# Nanobody replacements against a winged helix-turn-helix protein

The target is a winged helix-turn-helix domain-containing protein from Candidatus Bathyarchaeota.

Target sequence: MSLEDYAKSKLWPILVETVHALIMYTHHKTYTEEVILSEKPDVKPNELAAQLGIPLGEALVILHELEKQVK

Starting nanobody, numbered sequentially along the chain: QVQLQESGGGLVQAGGSLRLSCAASGRTIEDYNMGWFRQAPGKEREFVAAVFARTGKAYNADSVKGRFTISRDNAKNTVSLQMNSLKPEDTAVYYCAAYGYNESTGLYEAYWGQGTQVTVSS

Backbone model:
């Protein structure tokens, strides 16, 4: 299932809300933007999740949001 | 369950240093991302620094970059924050936090300490 396919799910807004409540979400997102993507712009959600030790759902939301911010 | 207890806070003059410590109990922290947050009166809690369990890499907020250093000691089950070149703006309650996957429960878990006061006088 692609990142775009996940984002079209009716469950996506619920996942986003849940992820935003995670205590380290903001700094995981900032670290991903400033460090991870600079080194590996094509990092996949499962790779991000494994590297940071975070749930796949958090990684999906982070990468989707960063993709949309850049356009 | 993980319990976190901060220590090392106090009153310090601007330009001075403090070292905060966070002792964990209940479980080892080696699988947890560890962090420090702070909250000044009338402000929202803000991120200060974190160290990732799997990579061992540290990340600091811009406001403390170059002045604060987070470190972890898995053998002592502690995480520390070395705070140098302190400014009055660093005055806050500092909280230790843990986030990680608990294989015994099958859950991602988050824990907070009770906080320790740091006051930086001019």
């Amino acid at each position: 299932m692609s990142l775009e396919d996940y984002a079209k799910s009716k469950l996506w807004p619920i996942l986003v809300e849940t992820v935003h409540a995670l205590i380290m979400y903001t700094h995981h997102k900032t670290y991903t933007e400033e460090v991870i993507l600079s080194e590996k712009p094509d990092v996949k959600p499962n790779e991000l999740a494994a590297q940071l030790g975070i749930p796949l759902g958090e990684a999906l939301v982070i990468l989707h949001e960063l993709e949309k911010q850049v356009k | 369950q993980v319990q976190l207890q901060e220590s090392g806070g106090g009153l310090v003059q601007a330009g001075g240093s403090l070292r905060l410590s966070c002792a964990a109990s209940g479980r080892t922290i080696e699988d947890y991302n560890m962090g420090w947050f702070r909250q000044a009166p009338g402000k929202e809690r803000e991120f200060v620094a974190a160290v990732f369990a799997r990579t061992g890499k540290a990340y600091n907020a811009d406001s403390v970059k170059g002045r604060f250093t987070i470190s972890r000691d898995n053998a002592k089950n502690t995480v520390s924050l070395q705070m140098n070149s302190l400014k009055p703006e660093d005055t806050a309650v500092y909280y230790c936090a843990a986030y990680g996957y608990n294989e015994s429960t099958g859950l991602y878990e988050a824990y907070w300490g009770q906080g320790t006061q740091v006051t930086v006088s001019s």

All structures and binding effects here are computed predictions, not laboratory measurements.

## M34V

Q: Binder M34, in CDR1, only grazes target M24. What does valine do there?

A: The replacement is predicted to be harmless, and the starting design remains the current lead. V34 is just as peripheral, and a new hydrogen bond from binder N33 to target H28 brings no clear gain.

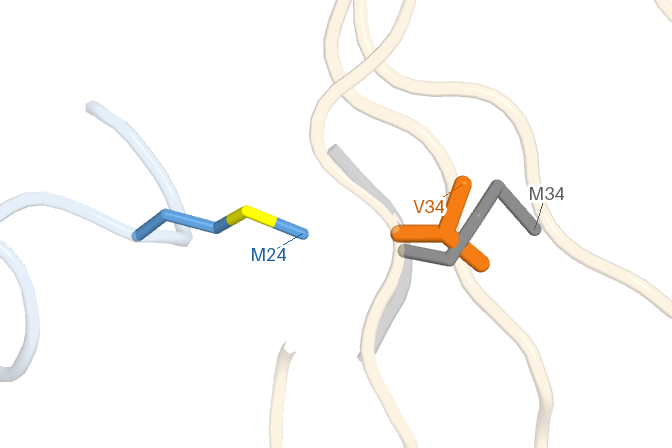
M34V beside target M24, with the old side chain gray, the new one orange and target residues blue. The close-ups each come from a single predicted structure, whose polar contacts are dashed; only those that persist from model to model count as bonds in the text.

## N33D, R54Y and Y99E

Q: Binder N33 and R54 hydrogen-bond to the backbone of target L52 and A50, respectively. Binder Y99, in CDR3, lies against target M24, H28 and P55 and hydrogen-bonds to E58. What if all three change?

A: The mutant is predicted to weaken binding. It has no reliable pose, and no single replacement can be blamed.

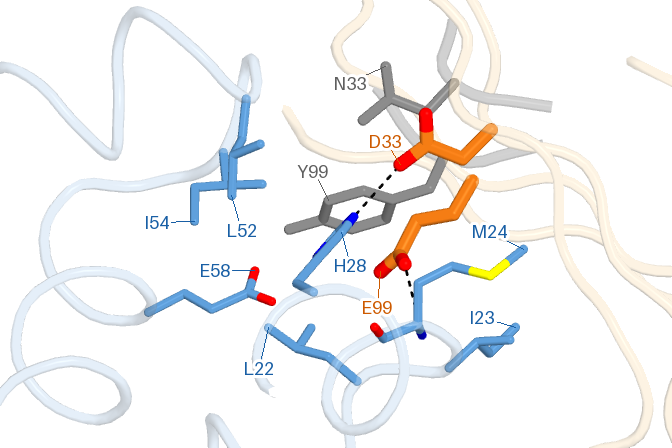
Y99E and N33D with target M24, H28, L52 and E58.

## N33K

Q: Can lysine take over from binder N33, which bonds to the target's L52 backbone?

A: This is expected to hurt. The placement is uncertain, but a long, charged side chain may be unable to reproduce asparagine's short-reach hydrogen bond.

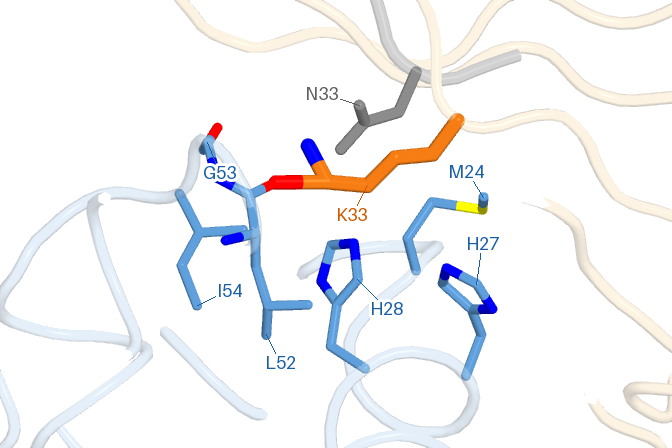
N33K near target H28 and L52.

## F52N, R54Y and A110L

Q: In CDR2, binder F52 rests against target H28, Y31 and L52, while R54 meets A50 and G53. Binder A110, in CDR3, touches target I23. How does replacing them fare?

A: The modelled interface deteriorates, leaving no dependable pose. Losing an aromatic ring or crowding target I23 could contribute, but the effects cannot be separated.

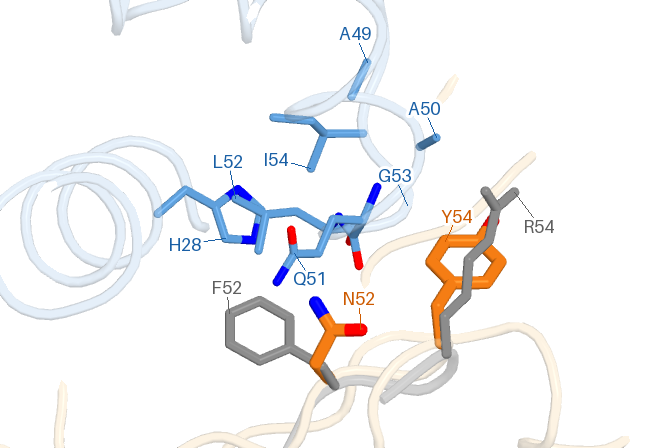
F52N and R54Y, overlaid on the earlier pose, with target H28, A50, L52 and G53.

## N33F

Q: What happens if binder N33 trades its bond to the target's L52 backbone for a phenyl ring?

A: Predicted binding is about the same, so the current lead stays. The nanobody docks differently, with F33 against target H27, T30 and Y31. Contact with that helix may offset the lost bond, though this does not show that a ring fits the original pose.

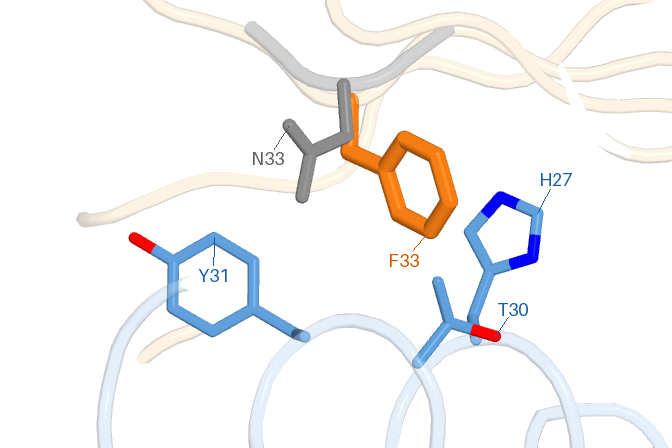
N33F with target H27, T30 and Y31, the old binder overlaid on the new pose.

## A98T, Y99E and Y108R

Q: Binder A98 brushes target I23, and Y99 spans M24, H28, P55 and E58. Binder Y108 covers target I54 and P55 and bonds to the I54 backbone. What follows from changing this much of CDR3?

A: The mutant is expected to reduce affinity. No pose is trustworthy, though exchanging both tyrosines for charged residues may leave a nonpolar patch poorly covered.

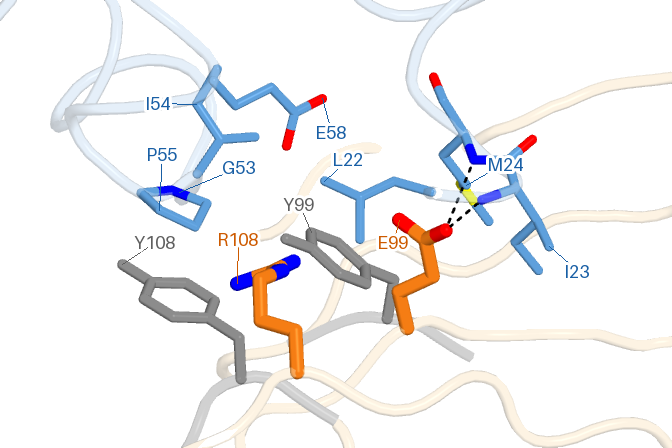
Y99E and Y108R with target M24, I54, P55 and E58.

## G35Q

Q: Binder G35, in CDR1, makes slight contact with target M24. What does glutamine bring?

A: It is predicted to be harmful. Without a settled pose the cause is unclear, but there may be little room for a sizeable side chain.

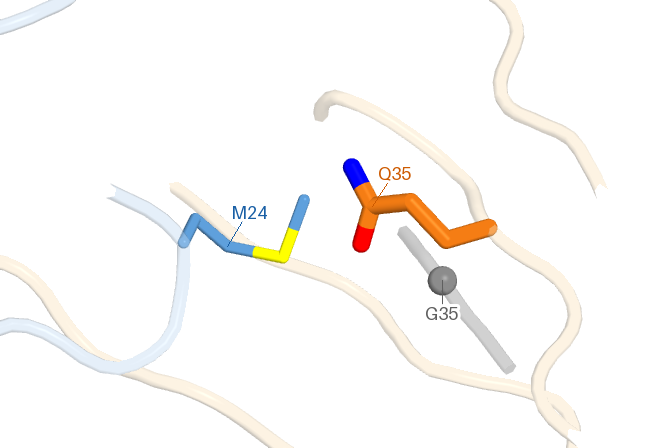
G35Q beside target M24.

## F52N, R54Y and Y99E

Q: Binder F52 and R54 cover the target's H28, Y31 and A50–G53 region, while Y99 reaches M24, H28, P55 and E58. How does this combination compare with the current lead?

A: The modelled interface holds about level, and the mutant is not kept. N52 bonds to the target's L52 backbone, and Y54 lies against L52 and G53. E99 bonds to the backbone of target I23 and M24 but sits near the similarly charged E58. Binder N33 and Y108 lose their backbone bonds, so gains and losses may cancel.

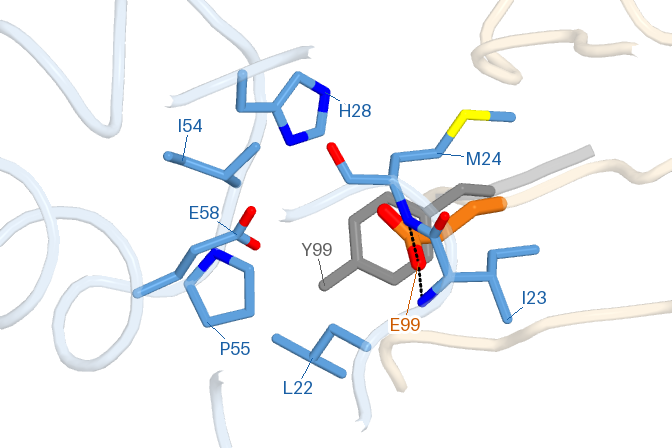
Y99E with target I23, M24 and E58.

## Y59M

Q: Binder Y59, in CDR2, leans on target T30 and Y31. What is the effect of methionine?

A: Little change in binding is predicted, and the current lead stands. The pose is too uncertain to show whether methionine preserves those contacts.

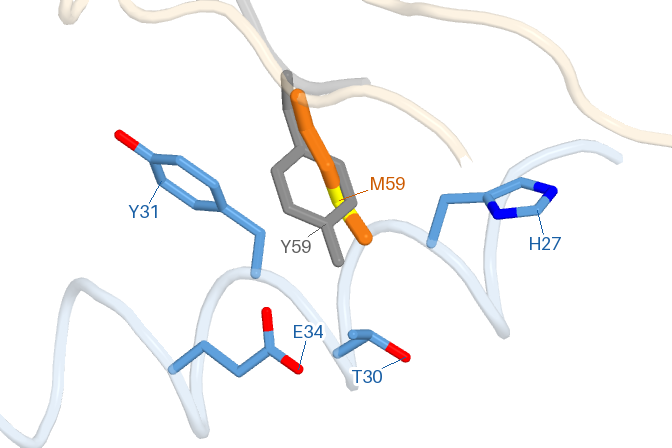
Y59M near target T30 and Y31.

## R54H, A97V and Y99R

Q: Binder R54 bonds to the target's A50 backbone, A97 skims I23 and M24, and Y99 bonds to E58. What do histidine, valine and arginine do in their places?

A: Together they are expected to hurt. Arginine might in principle pair with target E58, but no credible pose emerges to support that or to identify a culprit.

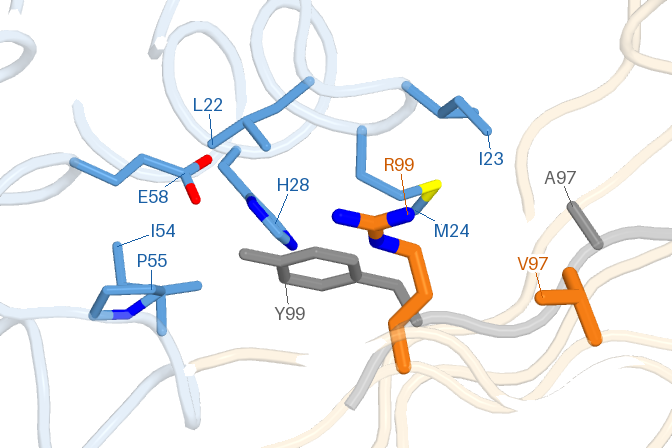
Y99R and A97V with target I23, M24 and E58.

## G35L, Y99F and Y108V

Q: Binder G35 lies at the edge of target M24, while Y99 and Y108 bond to target E58 and the I54 backbone. What if all become hydrophobic?

A: Affinity is expected to fall, and the pose is unresolved. Both tyrosine hydroxyls disappear, and leucine may crowd position 35, as glutamine may have done.

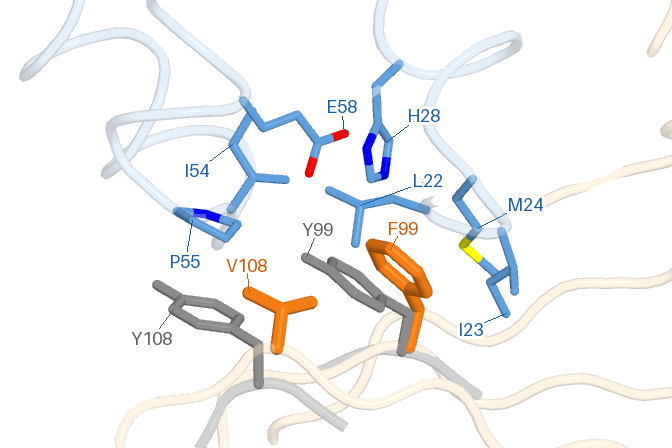
Y99F and Y108V, overlaid on the earlier pose, with target I54, P55 and E58.

## N33Y

Q: How does tyrosine perform in place of binder N33, the partner of the target's L52 backbone?

A: It is predicted to weaken binding, and no convincing pose appears. The ring may be too bulky for the original site, but the contacts do not explain why phenylalanine finds an alternative and tyrosine does not.

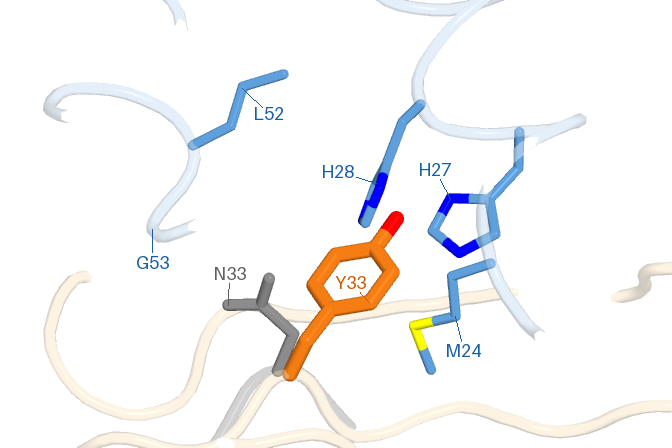
N33Y, overlaid on the earlier pose, near target H28 and L52.

## Y99E

Q: Binder Y99 contacts target M24, H28 and P55 and bonds to E58. What does glutamate do on its own?

A: It is predicted to strengthen binding greatly, and this mutant becomes the current lead. E99 nestles against target I23 and M24 and hydrogen-bonds to the I23 backbone. Binder Y101 now meets target P55, while Y108 loses its bond to I54.

A carboxylate is a good acceptor for exposed backbone NH groups, which may outweigh repulsion from nearby target E58. The earlier mutants containing Y99E suggest that accompanying replacements can erase this benefit.

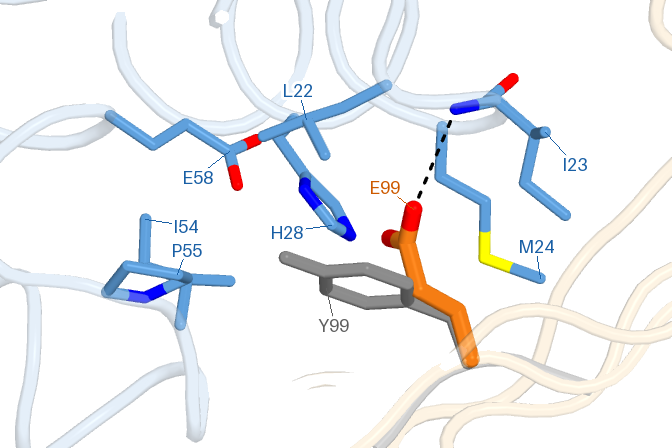
Y99E with target I23, M24, P55 and E58.

## F52W, R54P and K57R

Q: Binder F52 sits against target H28, Y31 and L52, R54 bonds to the A50 backbone, and K57 hardly reaches Y31. What comes of these CDR2 replacements?

A: They are expected to enhance affinity, and all join Y99E in the current lead. W52 keeps the same partners with a larger ring, and P54 fits against target Q51, L52 and G53. R57 hydrogen-bonds to target Y31 and forms a salt bridge with E39. Binder N33 gains a bond to target H28, while Y59 loses contact with H27.

Broader packing, a stiffer loop and the charge pair could each help, but none is tested alone.

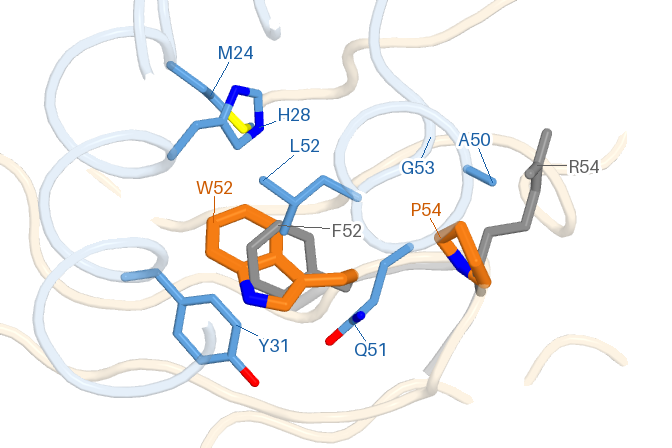
F52W and R54P with target H28, Y31, Q51, L52 and G53.

## N33S

Q: Binder N33 now bonds to both target H28 and the L52 backbone. What if it shrinks to serine?

A: The modelled interface deteriorates sharply, with no well-defined pose. Serine's short hydroxyl side chain probably cannot bridge the partners that an amide reaches.

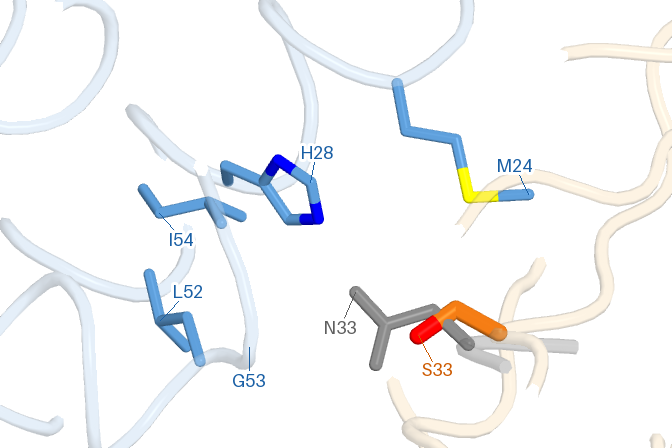
N33S near target H28 and L52.

## M34V, T55D and A110G

Q: Binder M34 and T55 lightly touch target M24 and Q51, respectively, and A110 rests on I23. How do these replacements act together?

A: They are predicted to be very harmful. V34 and D55 remain marginal, and G110 nearly loses target I23. New contacts from binder N33, F37 and Y101 to target M24, I23 and I54, respectively, evidently do not compensate. M34V was neutral earlier, so suspicion falls on the added charge or the lost methyl group.

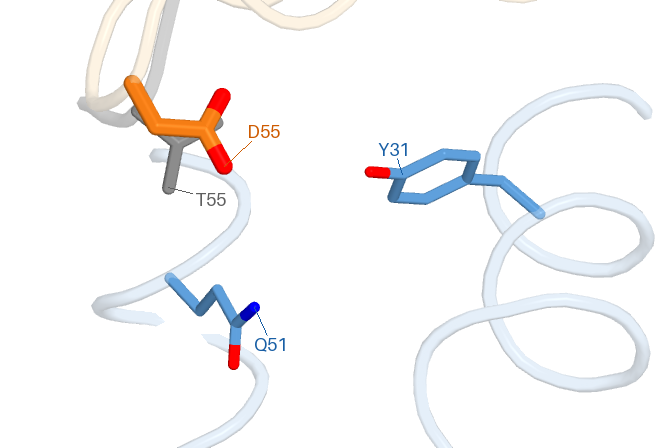
T55D near target Y31 and Q51.

## N33F, P54L and Y101L

Q: Binder N33 bonds to target H28 and L52, P54 lines Q51–G53, and Y101 touches P55. What if phenylalanine and leucines replace them?

A: A large drop in affinity is expected. The pose is unreliable and the causes are entangled, but N33's hydrogen bonds, proline's rigidity and Y101's ring all go at once.

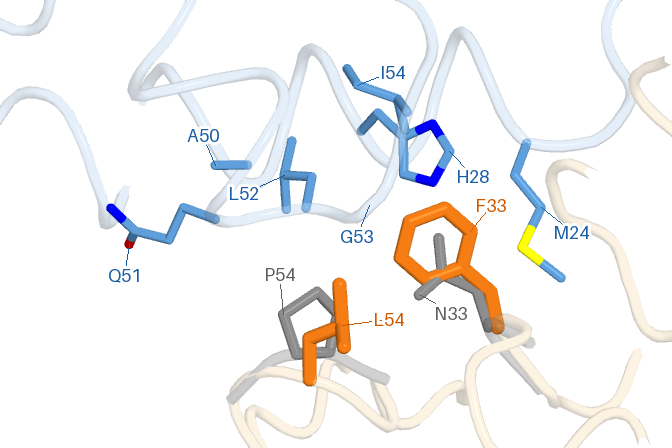
N33F and P54L, overlaid on the earlier pose, with target H28, Q51, L52 and G53.

## T55D

Q: Binder T55, in CDR2, scarcely contacts target Q51. What does aspartate do alone?

A: It is expected to hurt badly, enough that it could account for the earlier loss with M34V and A110G. D55 stays peripheral, but binder N33 loses its bond to target H28, E99 switches its backbone bond from target I23 to M24, and binder D62 approaches the like-charged target E34. Local contacts do not explain the loss, and the aspartate may act indirectly by shifting the interface.

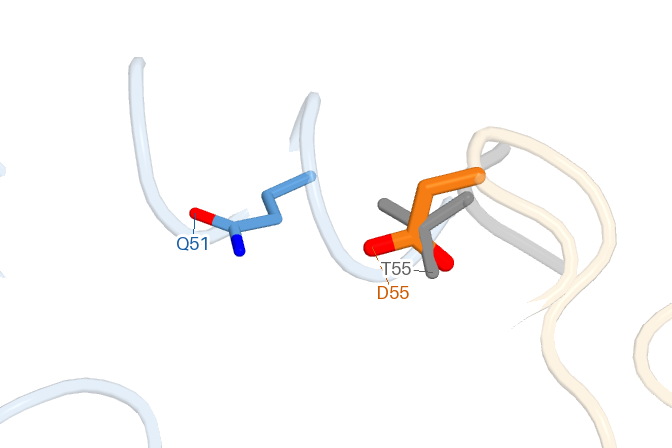
T55D beside target Q51.

## What this target wants from a binder

The best design carries F52W, R54P, K57R and Y99E: QVQLQESGGGLVQAGGSLRLSCAASGRTIEDYNMGWFRQAPGKEREFVAAVWAPTGRAYNADSVKGRFTISRDNAKNTVSLQMNSLKPEDTAVYYCAAEGYNESTGLYEAYWGQGTQVTVSS

It is predicted to bind far better than the starting nanobody, with moderate confidence in the modelled interface.

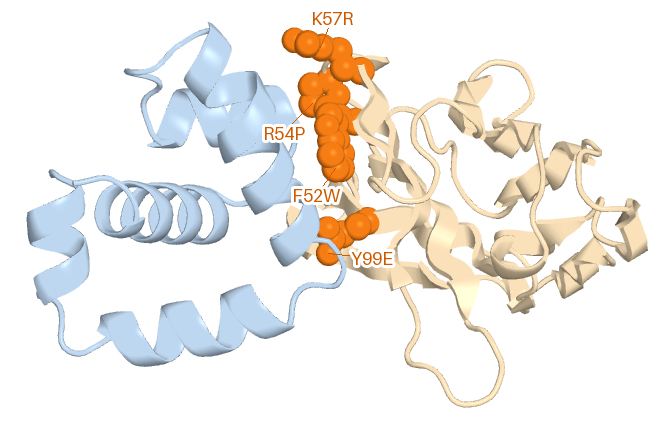
The final complex, with the target pale blue, the binder pale orange and changed side chains as orange spheres.

The predictions favor glutamate at binder position 99, bonding to the backbone of the target's I23–M24 loop, and asparagine at 33, bridging target H28 and L52. In CDR2 they favor, as a set, a large aromatic at 52 against target H28, Y31 and L52, proline at 54 against Q51–G53, and arginine at 57 reaching Y31 and E39.

Mostly aromatic binder residues complete the modelled interface. F37 and F47 cover the target's M24 and H27 area, Y59 meets T30, Y31 and E34, Y101 and Y108 flank P55, and A110 and W112 rest on I23.

The predictions argue against lysine, tyrosine or serine at binder position 33, bulky side chains at 35 and aspartate at 55. The last two show that a position can matter even when it makes almost no contact with the target.